Interviewer: The target is a Zn-ribbon domain-containing OB-fold protein from Bacillota, or possibly one domain of it.

Target sequence: MNSELKPVMEGIFDAGASPRLIGAICSKCNQKFFPKPMVCPHCLGEVEDVKLSPEGKLYTYAVLRTKAPYGLPQPYAVGWVDLEDDGLRIFSLLDPEKISELDFGKQVTLRVGAIGVDNNGQPCLRYYFTTKKKGCD

Starting minibinder: GLSDDELVREARNAARVLKLAQGEPASARYVLRRGISATARELRSRGFRVIEGEYDVTIEAPN

Predicted starting complex, target first:
Amino acid sequence: MNSELKPVMEGIFDAGASPRLIGAICSKCNQKFFPKPMVCPHCLGEVEDVKLSPEGKLYTYAVLRTKAPYGLPQPYAVGWVDLEDDGLRIFSLLDPEKISELDFGKQVTLRVGAIGVDNNGQPCLRYYFTTKKKGCD
Amino acid sequence: GLSDDELVREARNAARVLKLAQGEPASARYVLRRGISATARELRSRGFRVIEGEYDVTIEAPN
């Protein structure tokens, strides 16, 4: 029974064939947020789920070459990704297999995959952004 | 391993990412703090003086 892994946290992403982060949109001011707040931080209005762009631009990043928590690969990378279509800058794991391709301003796309373990030590799905290389494969 | 220059660069980059995370959940800052602290420990073992602030690092080469 190893056919399905649970997400590291429920309600954060849709892990289908075209994965999307699940953020919030304020019904009053139409601003978007990720992670989802309880209420709109600008106008205190109600928020609803919204799927965010799978495409982004890498704003800044750090490569961490020491032992990683939660069974993440060594080295691993994290950074800030601009989702320009959503007006958001989000924090994310970056593809540990593409660390040499990271640079400020790089186009990145969302992936969901089996990386590391959850708090119970069980394999789980995590979201991350990977660089977009020019070319067909 | 990494050269001294590579470790310094990575520590400073991680601090920059952490500074941008000031308004973010503590879990995001925790991951970055752990990475910075481990890199700082390695730099200290190589004779660097490293001062870890809440959102920055100060790194001085060995004398």

Designer: All structures and binding effects here are computed predictions, not experimental measurements.

Interviewer: The first variant is A15V, in the binder's first helix, where the alanine has no steady contact with the target. What happens?

Designer: It is predicted to weaken binding relative to the starting design, which remains our reference. The variant cannot be placed reliably on the target. Valine suits a helix less well than alanine, which may matter, but the contacts offer no explanation.

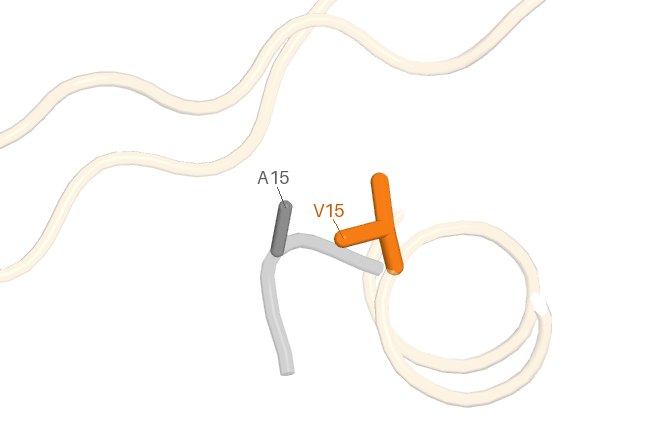
Binder edit A15V, with no target residue near enough to draw; close-ups show the old side chain in gray, the new one in orange and target residues in blue. These views use one predicted model apiece and draw its polar contacts as dashes; the text counts only contacts that most of the models share.

Interviewer: What about F48W? That phenylalanine sits in a binder loop and makes no regular contact with the target.

Designer: Predicted affinity increases, and this variant becomes the reference. The tryptophan makes no steady contact either, and binder V31 loses its contact with target Y76. The larger ring might help the binder's own fold, though nothing at the interface accounts for the gain.

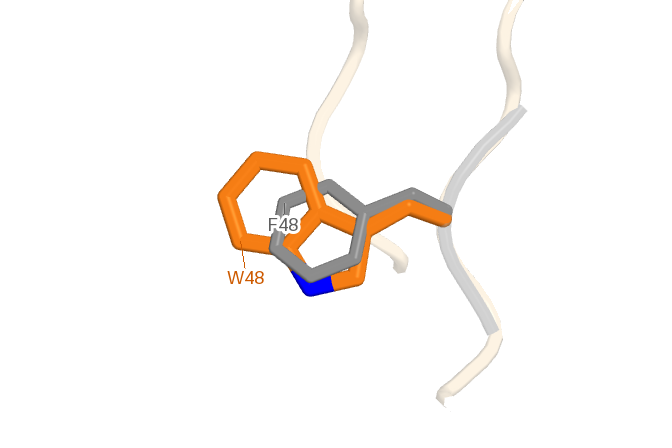
Binder edit F48W, with no target residue close enough to show.

Interviewer: With W48 in place, take A26P, in the second helix. The alanine has no lasting contact with the target.

Designer: That is a poorer predicted binder, so the alanine stays. Proline forms no contact of its own. Its ring restricts the backbone and could alter how the helix begins, but that is only a guess.

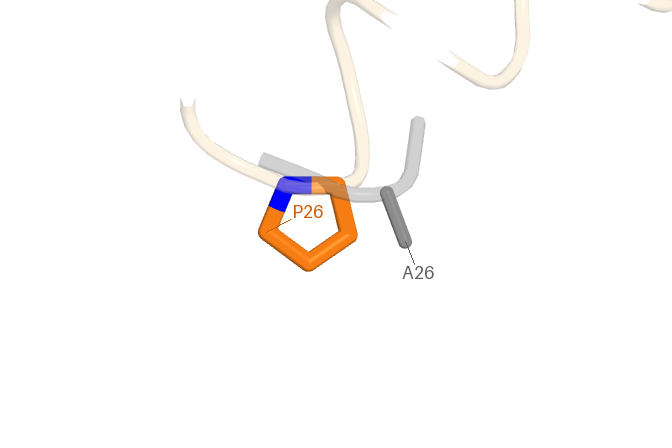
Position 26 of the binder in A26P, without nearby target residues.

Interviewer: V57L changes the binder's second strand, at a valine that doesn't engage the target. How does it fare?

Designer: The edit is predicted to destabilize the complex and is dropped. Leucine doesn't engage the target either, yet contacts shift elsewhere. Binder Y30 and V31 meet target Y70, and binder R34 meets target P69, while binder R16 leaves target T60. A change in internal packing may reposition the helices, and the added contacts bring no net benefit.

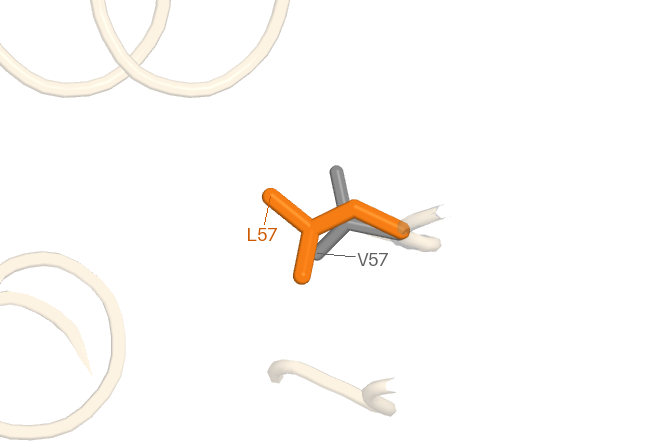
The V57L edit in the binder, with no target residue in drawing range.

Interviewer: Binder L20, in the first helix, rests against target Y59 and W80. What does L20I do?

Designer: Predicted affinity decreases sharply, and no dependable bound arrangement emerges. Isoleucine is just as hydrophobic, but it branches right beside the backbone. Leucine's shape probably suits both the helix and those aromatic rings better, so we keep it.

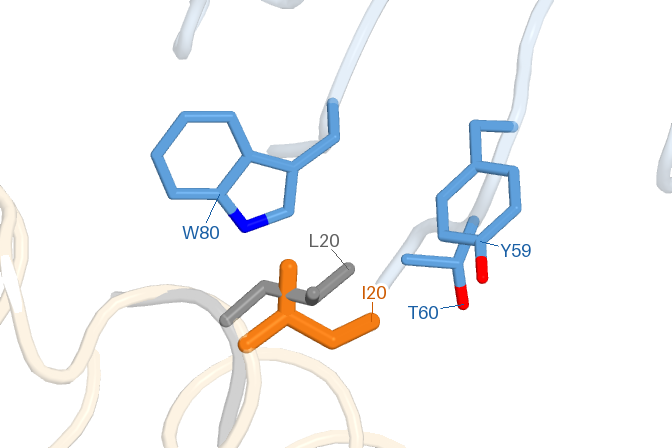
Binder edit L20I beside target Y59, T60 and W80.

Interviewer: In the same helix, N13 lightly brushes target T60, Y61, A62 and F104. And the N13Q variant?

Designer: It is predicted to weaken binding greatly, and its position on the target is uncertain. Glutamine carries the same amide one carbon farther out. I infer that there is little spare room where this helix crosses the target's strand. The asparagine stays.

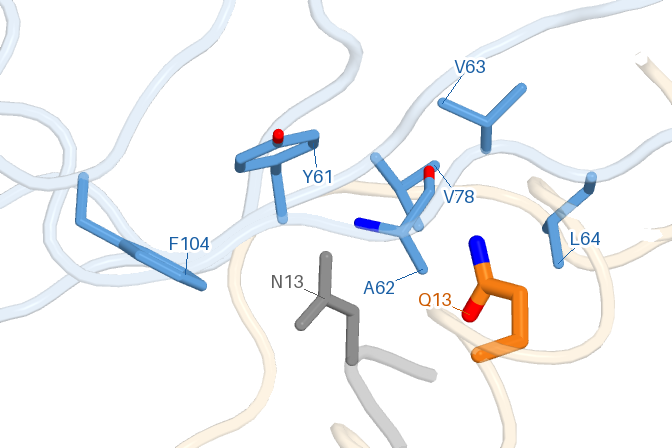
Binder edit N13Q with target Y61, A62, V63, L64, V78 and F104.

Interviewer: A21E falls in the loop after that helix, where the alanine just grazes target W80. What is the result?

Designer: A much poorer predicted binder, with no clear docking position, and we leave it behind. Glutamate adds bulk and charge next to the tryptophan ring. It may crowd the ring or lose contact with water without finding a polar partner.

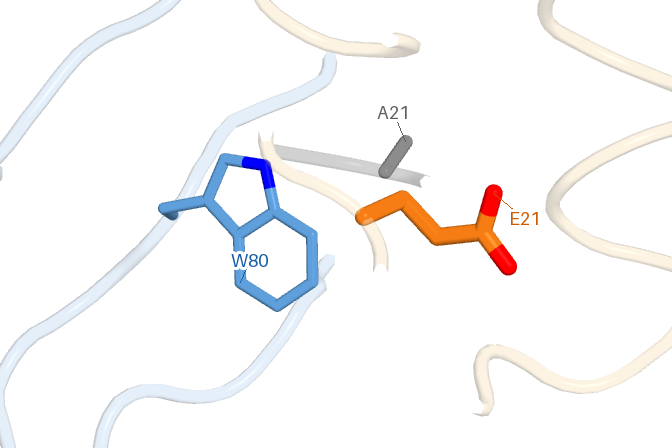
Binder edit A21E next to target W80.

Interviewer: How about T58E? The threonine lies in the binder's second strand, with no steady target contact.

Designer: This one is predicted to stabilize the complex, so E58 joins W48 in the reference. The glutamate makes no steady contact either. An effect on the binder's surface charge or fold is possible, but the contacts leave the improvement unexplained.

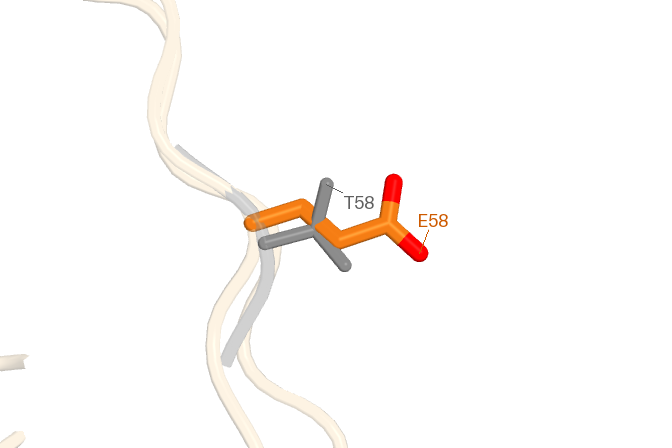
Binder edit T58E, with no target residue near enough to appear.

Interviewer: A28, in the binder's second helix, sits against target F91. What comes of A28S?

Designer: Predicted affinity falls steeply, so the reference keeps alanine. The variant has no trustworthy placement on the target. Serine adds only a hydroxyl, but a phenyl ring is a poor hydrogen-bond partner for it. A plain methyl group likely suits this nonpolar spot better.

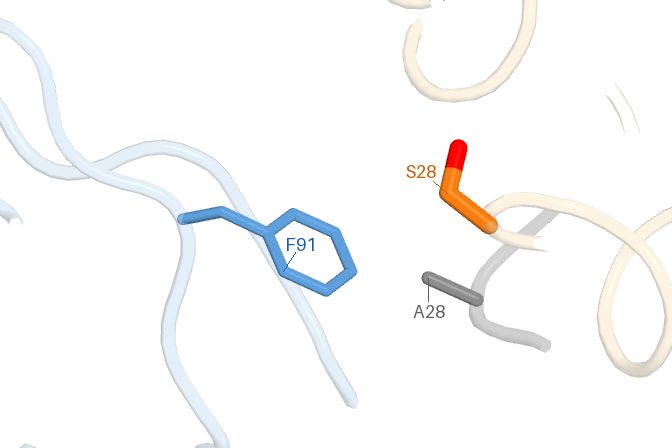
Binder edit A28S alongside target F91.

Interviewer: Then A14F, in the first helix. The alanine makes only faint contact with target A62.

Designer: It is predicted to destabilize the complex severely and is not kept. The phenylalanine does lie against target A62, V63 and L64, but binder V31 loses target P69 and binder L32 loses target L64. The ring seems to gain its contacts by pushing the second helix aside.

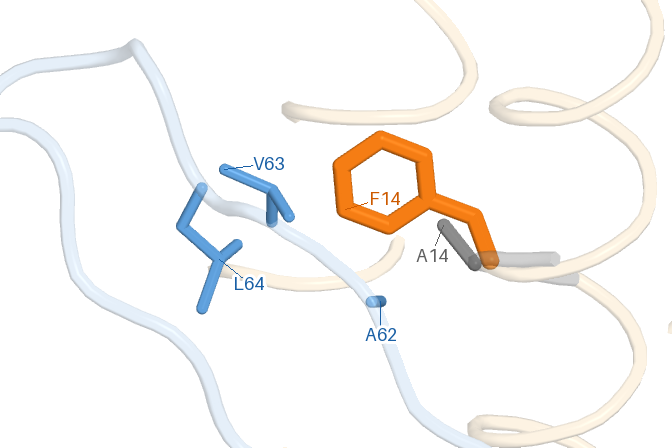
Binder edit A14F with target A62, V63 and L64.

Interviewer: G35, in the second helix, only skims target L64 and T66. What does G35E give?

Designer: A better predicted binder, and the new reference. The glutamate lies against target L64 and R65, and hydrogen-bonds to the backbone of R65 and T66 and to the T66 side chain. Binder R34 also gains hydrogen bonds to target T66 and the backbone of K67. Binder V31 loses target P69 and binder L32 loses its firm contact with target L64, just as with A14F. Here the polar network probably outweighs those losses, since a carboxylate is well suited to accept hydrogen bonds from a loop's backbone NH groups and a threonine hydroxyl.

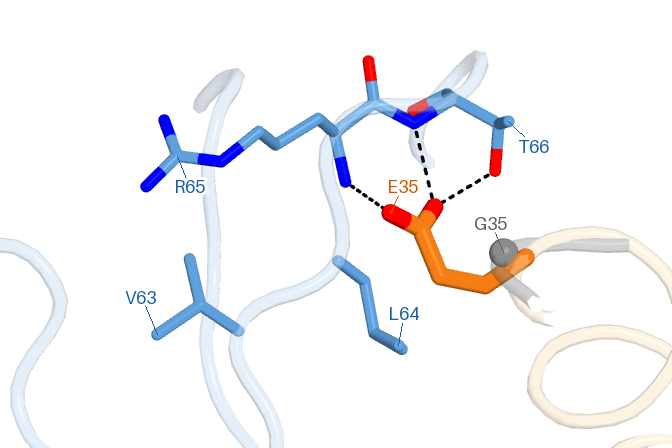
Binder edit G35E with target V63, L64, R65 and T66.

Interviewer: On that reference, binder L20 still leans on target Y59 and W80. What happens with L20V?

Designer: Predicted affinity decreases, and leucine is retained. Valine still reaches both rings. Binder E10 gains packing against target R65 and binder A21 against target W80, but binder E24 loses target F91. Like isoleucine, valine branches next to the backbone, which may shift how the helix sits.

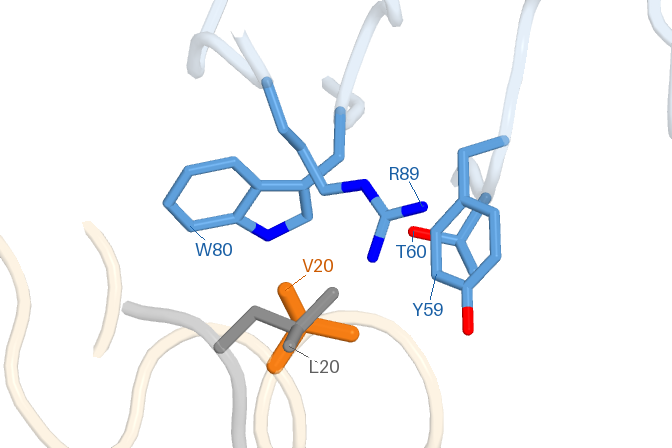
Binder edit L20V with target Y59, T60, W80 and R89.

Interviewer: And L20I again, at that same contact with Y59 and W80, now with E35 and E58 present?

Designer: It is predicted to weaken binding substantially, more than valine does, so the reference stands. This time isoleucine is modelled against both rings. Again binder E10 gains contact with target R65 while binder E24 loses target F91. Both replacements point to a preference for leucine's shape, though the contacts don't show why isoleucine costs more.

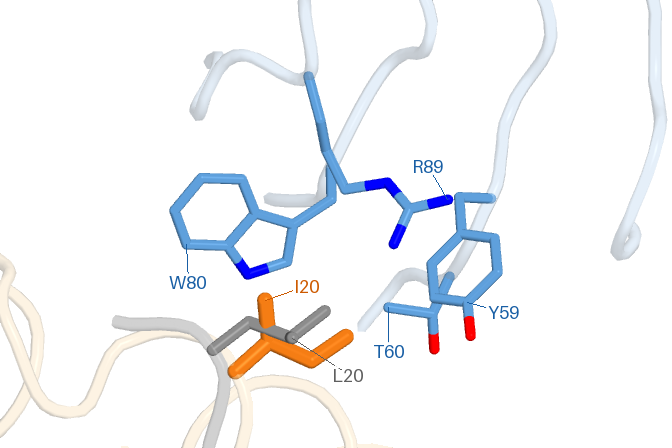
Binder edit L20I with target Y59, T60, W80 and R89.

Interviewer: Binder V17, in the first helix, nestles against target T60, Y61, A62 and W80, and has a backbone hydrogen bond to W80. What about V17R?

Designer: The variant is a far poorer predicted binder and is discarded. No convincing bound structure emerges. Valine is compact and nonpolar, and a long, charged arginine probably cannot fit in its place without disturbing both the packing and the hydrogen bond.

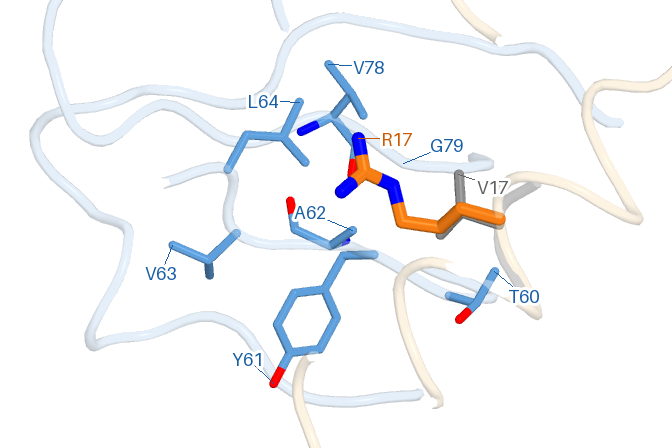
Binder edit V17R among target T60, Y61, A62, V63, L64, V78 and G79.

Interviewer: Take E35R. The glutamate touches target L64 and R65 and hydrogen-bonds to R65 and T66.

Designer: Predicted affinity drops heavily, and the binder's placement becomes unreliable. Arginine's side chain donates hydrogen bonds where glutamate's accepts them, and it brings positive charge toward target R65 and K67. That would explain why glutamate improves on glycine while arginine does not. E35 stays.

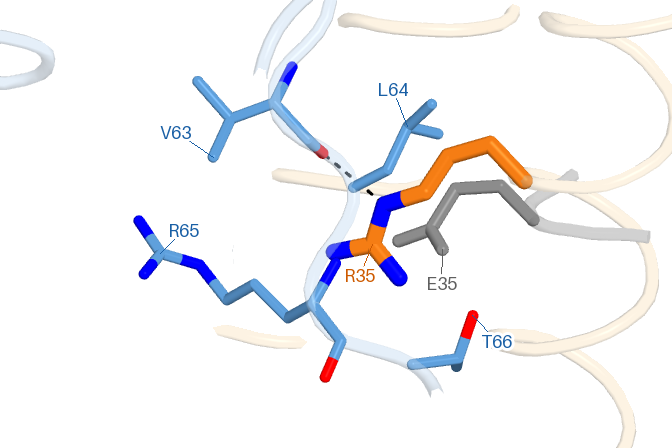
Binder edit E35R with target V63, L64, R65 and T66.

Interviewer: L32, in the binder's second helix, is now in light contact with target A62, L64 and V78. How does L32F do?

Designer: It is predicted to destabilize the complex markedly, so leucine remains. Phenylalanine presses against those residues and target F91 too. However, binder V17 loses both its packing and its backbone hydrogen bond with target W80, and binder E24 loses F91. The ring probably wedges the first helix out of position.

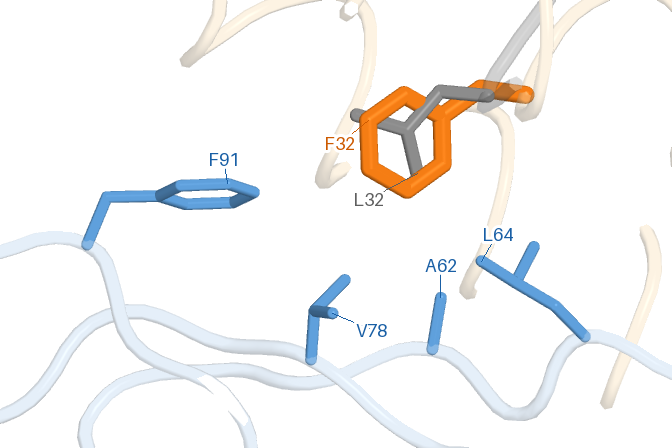
Binder edit L32F with target A62, L64, V78 and F91.

Interviewer: Which design comes out best overall?

Designer: The one carrying F48W, T58E and G35E. It is a far better predicted binder than the start, and its interface is modelled with confidence.

Final sequence: GLSDDELVREARNAARVLKLAQGEPASARYVLRREISATARELRSRGWRVIEGEYDVEIEAPN

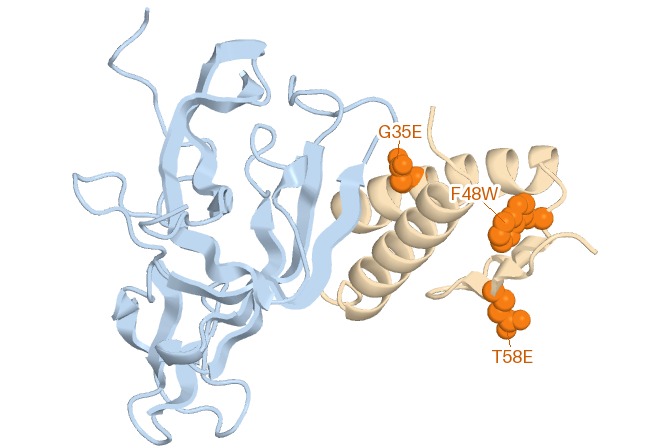
The whole final complex, with the target in pale blue, the binder in pale orange and the side chains that differ from the start as orange spheres.

Interviewer: So what does this target want from a binder?

Designer: The predictions favor a close nonpolar fit on the target's strands. That means a compact valine at binder position 17 against target T60, Y61, A62 and W80, leucine at 20 against Y59 and W80, and alanine at 28 against F91. Around them, binder R16 meets target T60, E24 meets W80 and F91, and V31 meets L64.

At the target's R65 to K67 loop, they favor polar partners. Glutamate at binder position 35 and arginine at 34 supply hydrogen bonds, while binder E10 forms a salt bridge with target R65 and binder L2 rests against it. Away from the interface, W48 and E58 are favored for reasons the contacts don't reveal.

The predictions argue against aromatic bulk at binder positions 14 and 32, a longer amide at 13, valine or isoleucine at 20, serine at 28, glutamate at 21, and arginine at 17 or 35. Extra contact from a larger ring is not favored where it costs the packing its neighbours already have.